Client: The target is a bacterial DUF2283 domain-containing protein: MMKVRYNREADIATLELNSKKIDHAQEAQNIIIHFSKDDEPVLLEILNASEFLTGITKATIRSTKEKAVKL

The starting nanobody is: QVQLQESGGGLVQPGGSLRLSCAASGLTFDSYNFGWFRQAPGKEREFVAMILWVNDETDYADSVKGRFTISRDNGKNTVYLQMDSLKPEDTAVYYCAASASIAGGLKRPSDYDSWGQGTQVTVSS

Consultant: Every structure and outcome here is a computed prediction, and none comes from measurement.

Client: Numbering each chain sequentially, what happens when the first step changes binder Ile102 to His and Ala103 to Leu?

Consultant: In CDR3, Ile102 rests against target His34 and Glu45, hydrogen-bonding to the latter through its backbone, while Ala103 grazes target Glu27, Ile32 and Glu45. The pair ranks worse than the start. No reliable binding pose emerges, but histidine may fit isoleucine's place poorly.

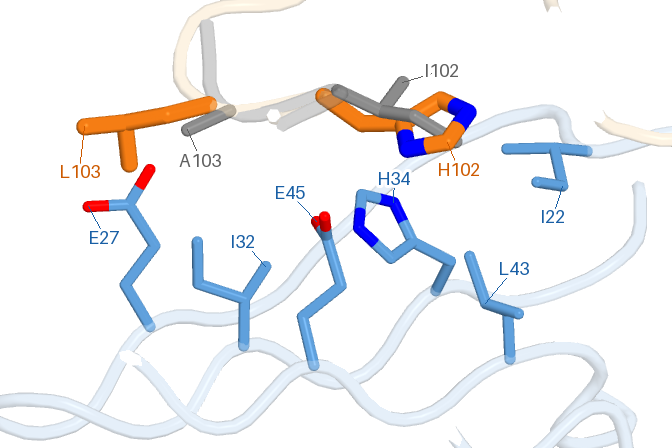
Ile102 to His and Ala103 to Leu, with old side chains gray, new ones orange and target residues, including Glu27, His34 and Glu45, blue. Each close-up shows one of several predicted models, with close polar atoms joined by dashes; the discussion ignores those that don't recur across predictions.

Client: What about Asp30 to Trp with Ile102 to Arg?

Consultant: Asp30, in CDR1, hydrogen-bonds through its backbone to target Arg5, and Ile102 lies against target His34 and Glu45. Predicted binding is reduced. The pose is uncertain, though position 102 may prefer a nonpolar side chain.

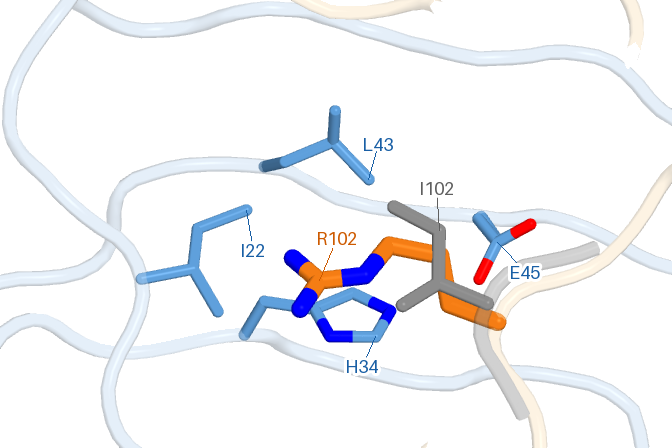
Ile102 to Arg beside target His34, Leu43 and Glu45.

Client: And Gly26 to His with Leu27 to Gly?

Consultant: In CDR1, Gly26 has no lasting target contact and Leu27 only brushes target Glu9. Predicted affinity decreases. There is no dependable pose, and such sparse contacts do not explain the loss.

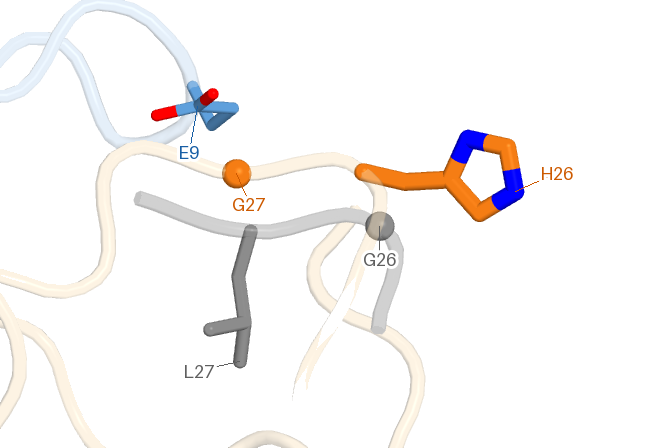
Gly26 to His and Leu27 to Gly near target Glu9.

Client: How do Trp53 to Asp and Asn55 to Lys fare in CDR2?

Consultant: Trp53 lies across target Arg5 and Thr14, while Asn55 skims target Glu16 and Ser19. This step ranks worse. The binder cannot be placed confidently; losing the broad aromatic surface is a plausible cause.

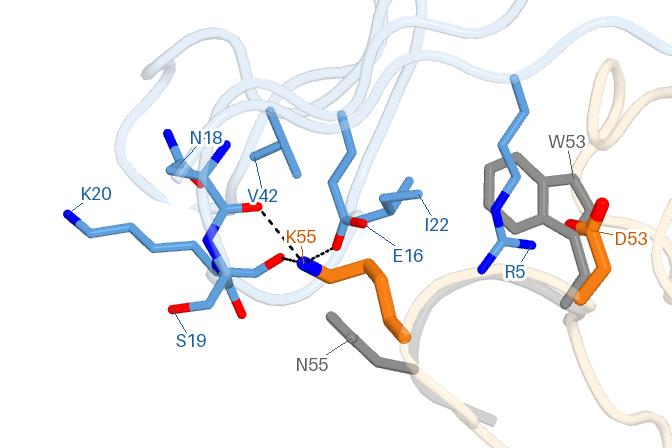
Trp53 to Asp and Asn55 to Lys near target Arg5, Glu16 and Ser19.

Client: What follows from Glu57 to Val and Ala103 to Val?

Consultant: Glu57, in CDR2, leans on target Lys21 and hydrogen-bonds to the target's Ile22 backbone; Ala103 grazes target Glu27, Ile32 and Glu45. Predicted binding is reduced. The geometry is unresolved, but valine's side chain cannot hydrogen-bond, which may matter at 57.

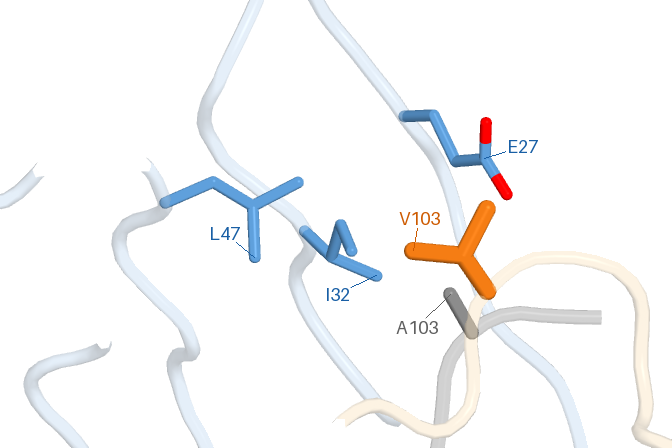
Ala103 to Val beside target Glu27, Ile32 and Leu47.

Client: And Thr28 to Lys with Ser101 to Glu?

Consultant: Thr28, in CDR1, hydrogen-bonds to target Glu9 through both backbone and side chain, and Ser101, in CDR3, bonds to target Glu45. The variant ranks worse. Without a trustworthy pose, repulsion between the new glutamate and target Glu45 is only a suspicion.

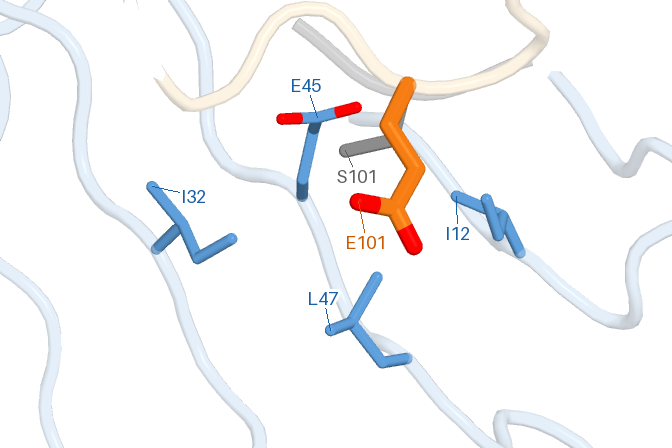
Ser101 to Glu among target Ile12, Ile32, Glu45 and Leu47.

Client: What of Val54 to Thr with Ser101 to Tyr?

Consultant: Val54, in CDR2, sits against target Glu16, and Ser101 has its hydrogen bond to target Glu45. Predicted affinity decreases. No clear pose results; tyrosine may hold its hydroxyl too far out to replace serine's.

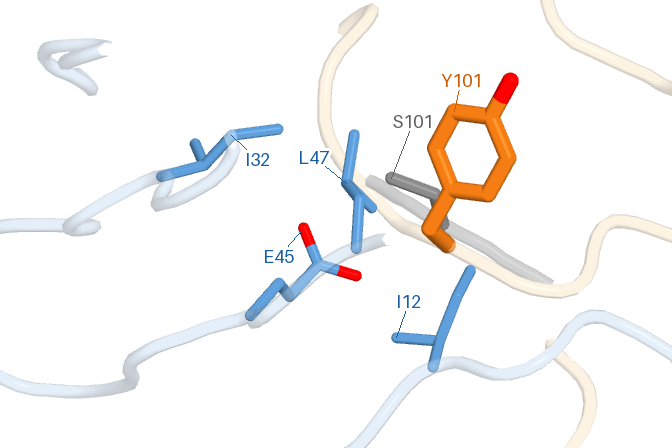
Ser101 to Tyr among target Ile12, Ile32, Glu45 and Leu47.

Client: How about Asp30 to Asn and Ala100 to Asn?

Consultant: Asp30's backbone bonds to target Arg5, while Ala100, in CDR3, lightly meets target Asn7, Ala10, Ile12 and Glu45. Together the substitutions reduce predicted binding. Placement is uncertain, so crowding at 100 and lost charge near target Arg5 both remain possible.

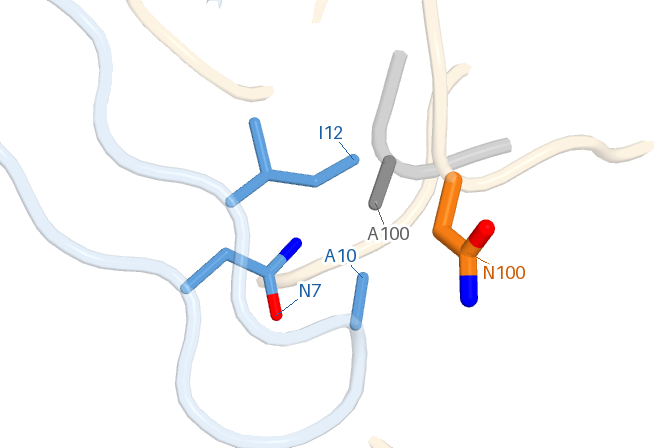
Ala100 to Asn near target Asn7, Ala10 and Ile12.

Client: And Asn55 to Asp with Ala103 to Phe?

Consultant: Both original residues make faint contact, Asn55 with target Glu16 and Ser19, Ala103 with target Glu27, Ile32 and Glu45. This design ranks far worse. It has no reliable pose, but an acid near target Glu16 and a rigid ring near two other glutamates could both be unfavorable.

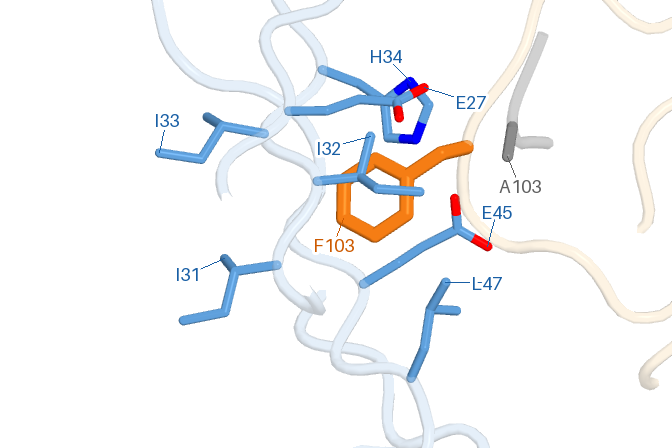
Ala103 to Phe, overlaid on the earlier design's pose, near target Glu27, Ile32 and Glu45.

Client: What about Ser101 to Thr with Ala103 to Arg?

Consultant: Ser101 hydrogen-bonds to target Glu45, and Ala103 scarcely reaches target Glu27, Ile32 and Glu45. Predicted binding is improved, and this becomes the running best. Thr101 keeps the hydrogen bond, while Arg103 lies along target Glu27, Ile32 and Leu47 and forms a salt bridge with that glutamate. Arginine probably suits this mixed patch, offering a flexible hydrocarbon stem and a positive tip, although the two substitutions are not separated.

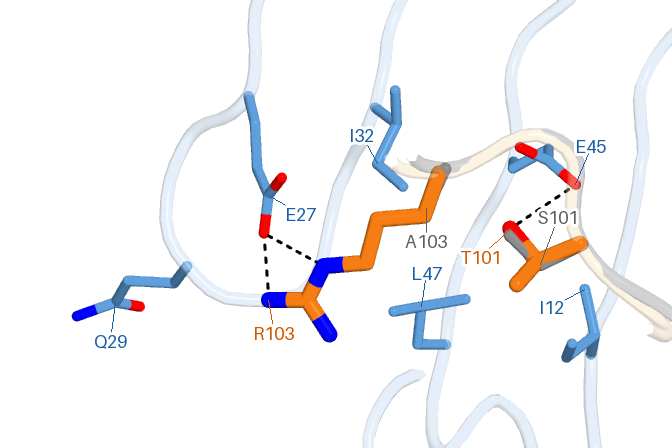
Ser101 to Thr and Ala103 to Arg with target Glu27, Ile32, Glu45 and Leu47.

Client: From there, what do Ser31 to Asp and Asn55 to Gly do?

Consultant: Ser31, in CDR1, hydrogen-bonds to target Arg5, and Asn55 brushes target Ser19. The result ranks worse than the running best. Asp31 forms a salt bridge with target Arg5 and meets target Asn7, and binder Trp53 gains target Leu43. However, Gly55 has no stable contact, and binder Arg103 loses its packing against target Glu27 and Leu47. Glycine may loosen CDR2 enough to outweigh the gains.

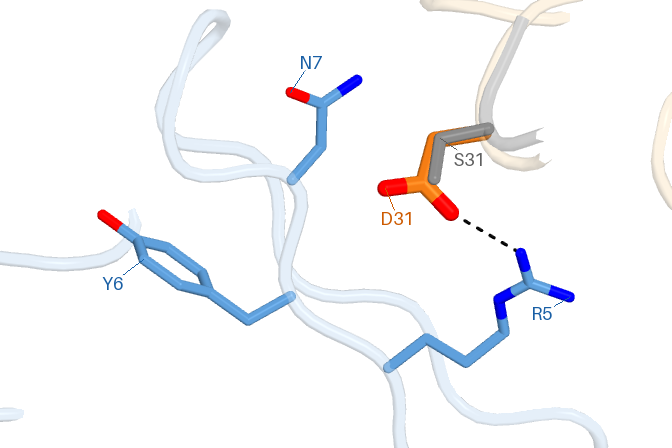
Ser31 to Asp beside target Arg5, Tyr6 and Asn7.

Client: And Val54 to Lys with Arg103 to Asn?

Consultant: Val54 now only skims target Glu16 and Ile22; Arg103 pairs with target Glu27 and covers target Ile32 and Leu47. Predicted affinity decreases sharply. Lys54 gains a salt bridge to target Glu16, packing with target Ile22 and Val42, and a hydrogen bond to the target's Asn18 backbone. Binder Trp53 trades target Glu16 for Leu43. Asn103 still touches target Ile32 and hydrogen-bonds to target Glu27, but losing arginine's charge and reach may cost more than lysine adds.

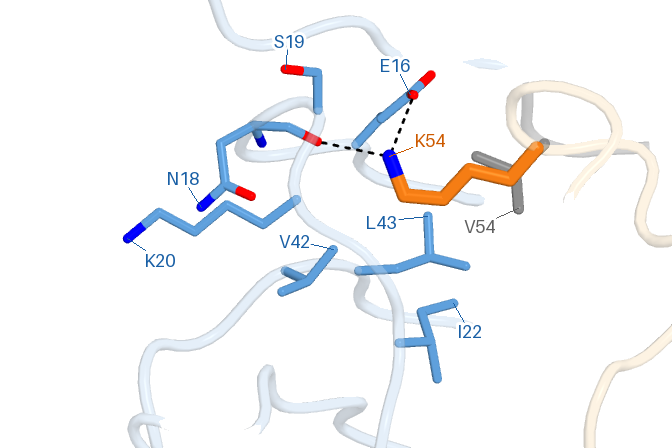
Val54 to Lys among target Glu16, Asn18, Ile22 and Val42.

Client: What happens with Ser31 to Trp and Tyr32 to Lys?

Consultant: These CDR1 residues hydrogen-bond to target Arg5 and Glu9, respectively. Predicted binding is greatly reduced. No convincing pose remains, perhaps because both bonds are disrupted and tryptophan is too bulky here.

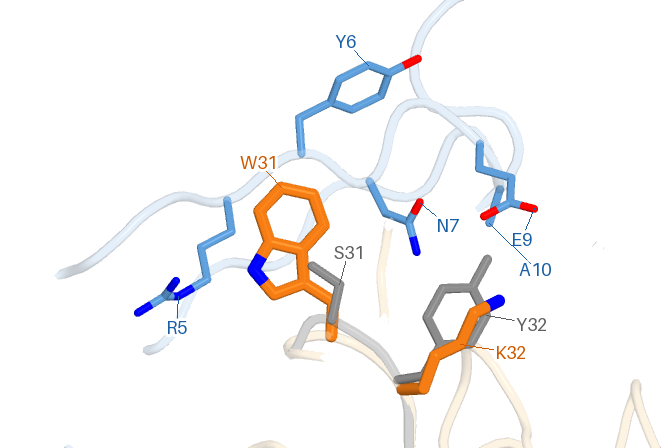
Ser31 to Trp and Tyr32 to Lys near target Arg5, Asn7 and Glu9.

Client: How about Trp53 to Tyr and Thr101 to Tyr?

Consultant: Trp53 covers target Arg5, Thr14 and Glu16, while Thr101 bonds to target Glu45. The pair ranks worse. Tyr53 retains target Arg5 and Thr14 and hydrogen-bonds to target Glu45, whereas Tyr101 settles against target Ile12, Ile32 and Leu47. Binder Arg103 loses its salt bridge and packing with target Glu27, and binder Tyr32 its bond to target Glu9. The new packing seems not to repay those polar losses.

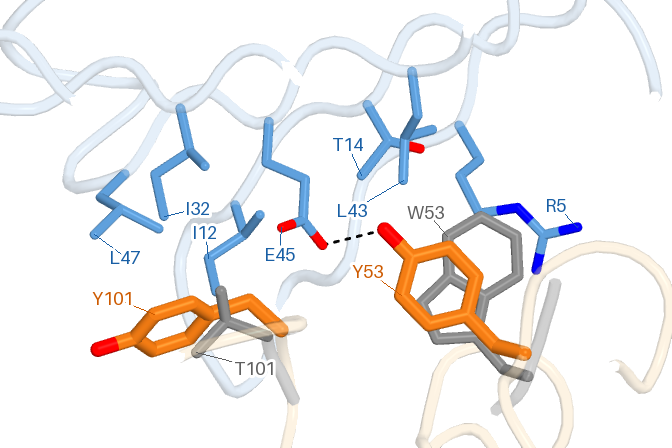
Trp53 to Tyr and Thr101 to Tyr with target Arg5, Ile12, Thr14 and Glu45.

Client: And Leu27 to Pro with Tyr32 to Ile?

Consultant: Leu27 grazes target Glu9, to which Tyr32 hydrogen-bonds. Predicted affinity decreases. Pro27 presses against target Glu9, and binder Thr28 and Ser31 against target Asn7, which the new isoleucine only brushes. The tyrosine's bond and Thr28's backbone bond to target Glu9 disappear, a likely cost. Binder Trp53 and Arg103 also lose packing with target Glu16 and Glu27, respectively.

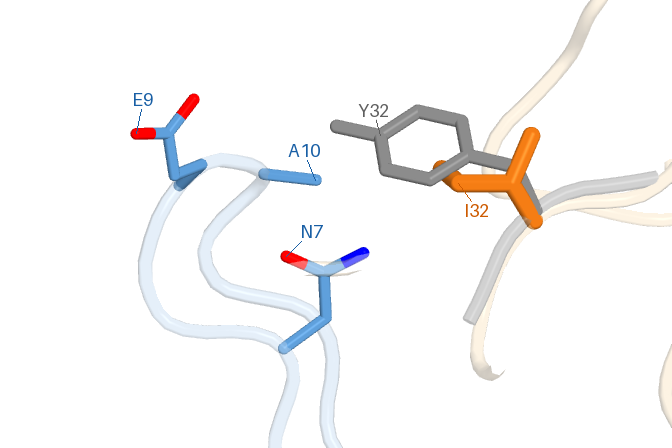
Tyr32 to Ile near target Asn7, Glu9 and Ala10.

Client: What of Leu27 to Ile with Leu52 to Asn?

Consultant: Leu27 has slight contact with target Glu9, as does Leu52, in CDR2, with target Ile22. This step ranks far worse. The pose is unreliable, and those marginal contacts do not explain so large a drop.

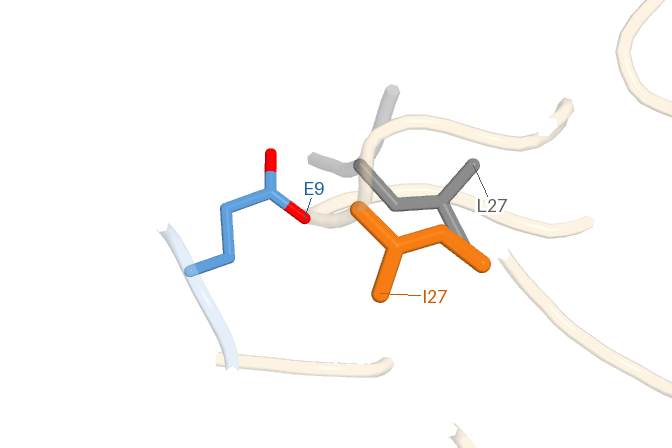
Leu27 to Ile near target Glu9.

Client: How do Ser31 to Asp and Asp113 to Ala fare?

Consultant: Ser31 hydrogen-bonds to target Arg5, while Asp113, in CDR3, has no persistent target contact. Predicted affinity increases, and both substitutions enter the running best. Asp31 again forms a salt bridge with target Arg5 and rests against target Asn7; Ala113 makes no steady contact. The charge pairing probably helps, and its earlier loss may reflect the accompanying Gly55, but a contribution from Ala113 cannot be excluded.

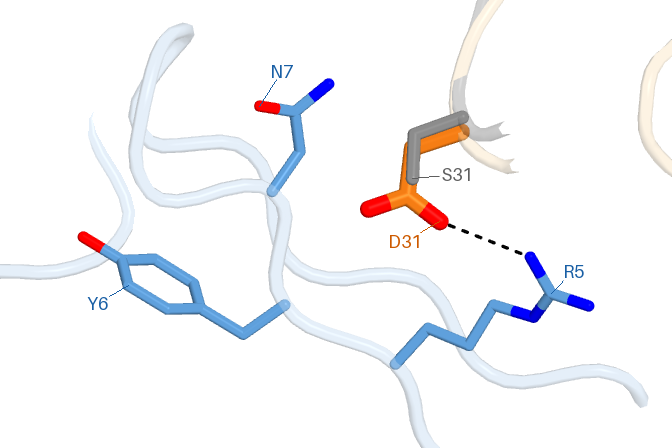
Ser31 to Asp with target Arg5, Tyr6 and Asn7.

Client: And Glu57 to Gln with Ser110 to Glu?

Consultant: Glu57 lies against target Lys21 and Ile22 and bonds to the latter's backbone; Ser110, in CDR3, has no regular target contact. The design ranks better, so both are carried forward. Gln57 keeps the same contacts, Glu110 adds none, and binder Asn55 gains a hydrogen bond to the target's Ser19 backbone. A neutral amide, able to donate and accept hydrogen bonds, may seat CDR2 better, though neither substitution is tested alone.

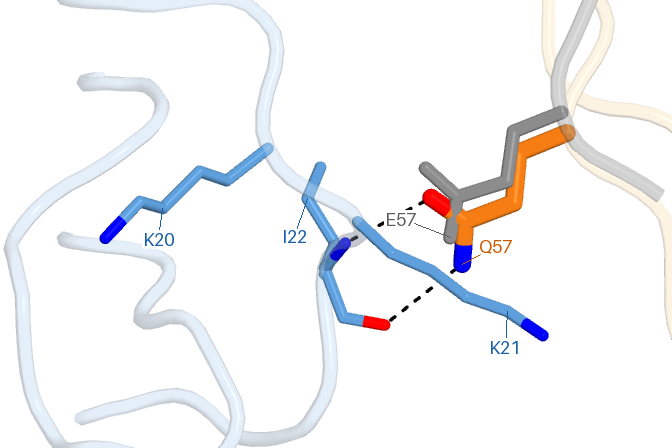
Glu57 to Gln beside target Lys20, Lys21 and Ile22.

Client: What about Leu27 to Arg with Asn55 to Tyr?

Consultant: Leu27 skims target Glu9, and Asn55 has that bond to the target's Ser19 backbone. Predicted binding is reduced. Arg27 still only grazes target Glu9, while Tyr55 hydrogen-bonds to target Glu16 and leans on target Ser19. Binder Thr28 and Asp30 lose their backbone bonds to target Glu9 and Arg5, suggesting that CDR1 shifts unfavorably.

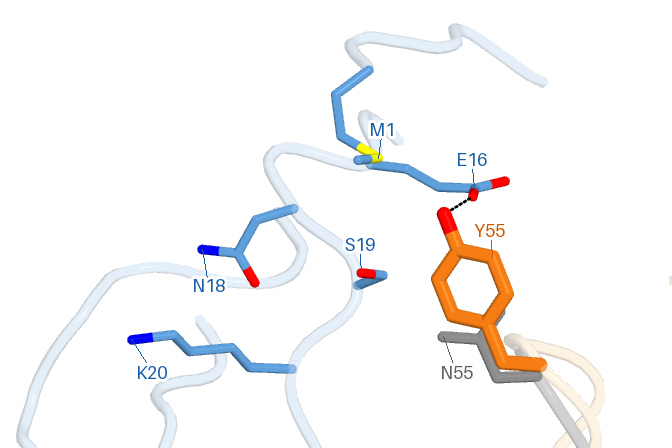
Asn55 to Tyr near target Glu16, Asn18 and Ser19.

Client: Which design is best overall?

Consultant: The one combining Ser31 to Asp, Glu57 to Gln, Ser101 to Thr, Ala103 to Arg, Ser110 to Glu and Asp113 to Ala. It ranks far better than the start, with a confidently predicted interface.

Its sequence is: QVQLQESGGGLVQPGGSLRLSCAASGLTFDDYNFGWFRQAPGKEREFVAMILWVNDQTDYADSVKGRFTISRDNGKNTVYLQMDSLKPEDTAVYYCAASATIRGGLKRPEDYASWGQGTQVTVSS

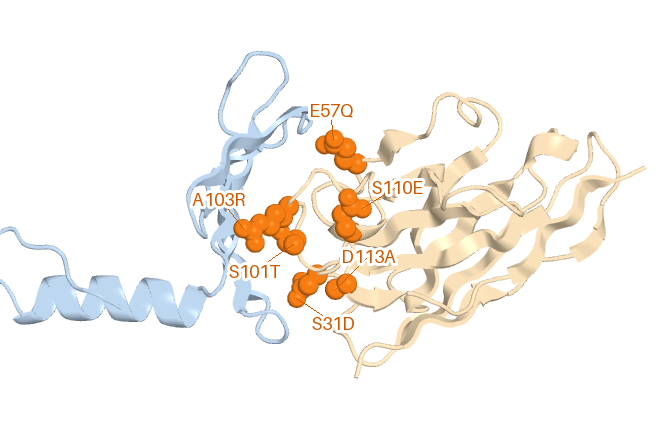
The whole final complex, with the target pale blue, the binder pale orange and side chains that differ from the start as orange spheres.

Client: So what does this target want from a binder?

Consultant: The predictions favor complementary charges supported by hydrogen bonds and packing, although paired substitutions leave each position's share an inference. In CDR1, that means an acid at 31 for target Arg5, the backbone of Asp30 bonding to the same arginine, and the hydroxyls of Thr28 and Tyr32 for target Glu9.

In CDR2, they favor a broad aromatic, Trp53, across target Arg5, Thr14, Glu16 and Leu43, with amides at 55 and 57 for the target backbone at Ser19 and Ile22. In CDR3, they favor a small hydroxyl residue at 101 for target Glu45, isoleucine at 102 against target His34 and Glu45, and arginine at 103 for target Glu27, Ile32 and Leu47.

They argue against tyrosine or glutamate at 101, histidine or arginine at 102, and larger nonpolar residues at 103. Lightly touching positions also deserve care, since every design replacing binder Leu27, Leu52 or Asn55 ranks worse. Above all, the predictions favor new contacts that leave the existing bonds to target Arg5, Glu9, Glu27 and Glu45 intact.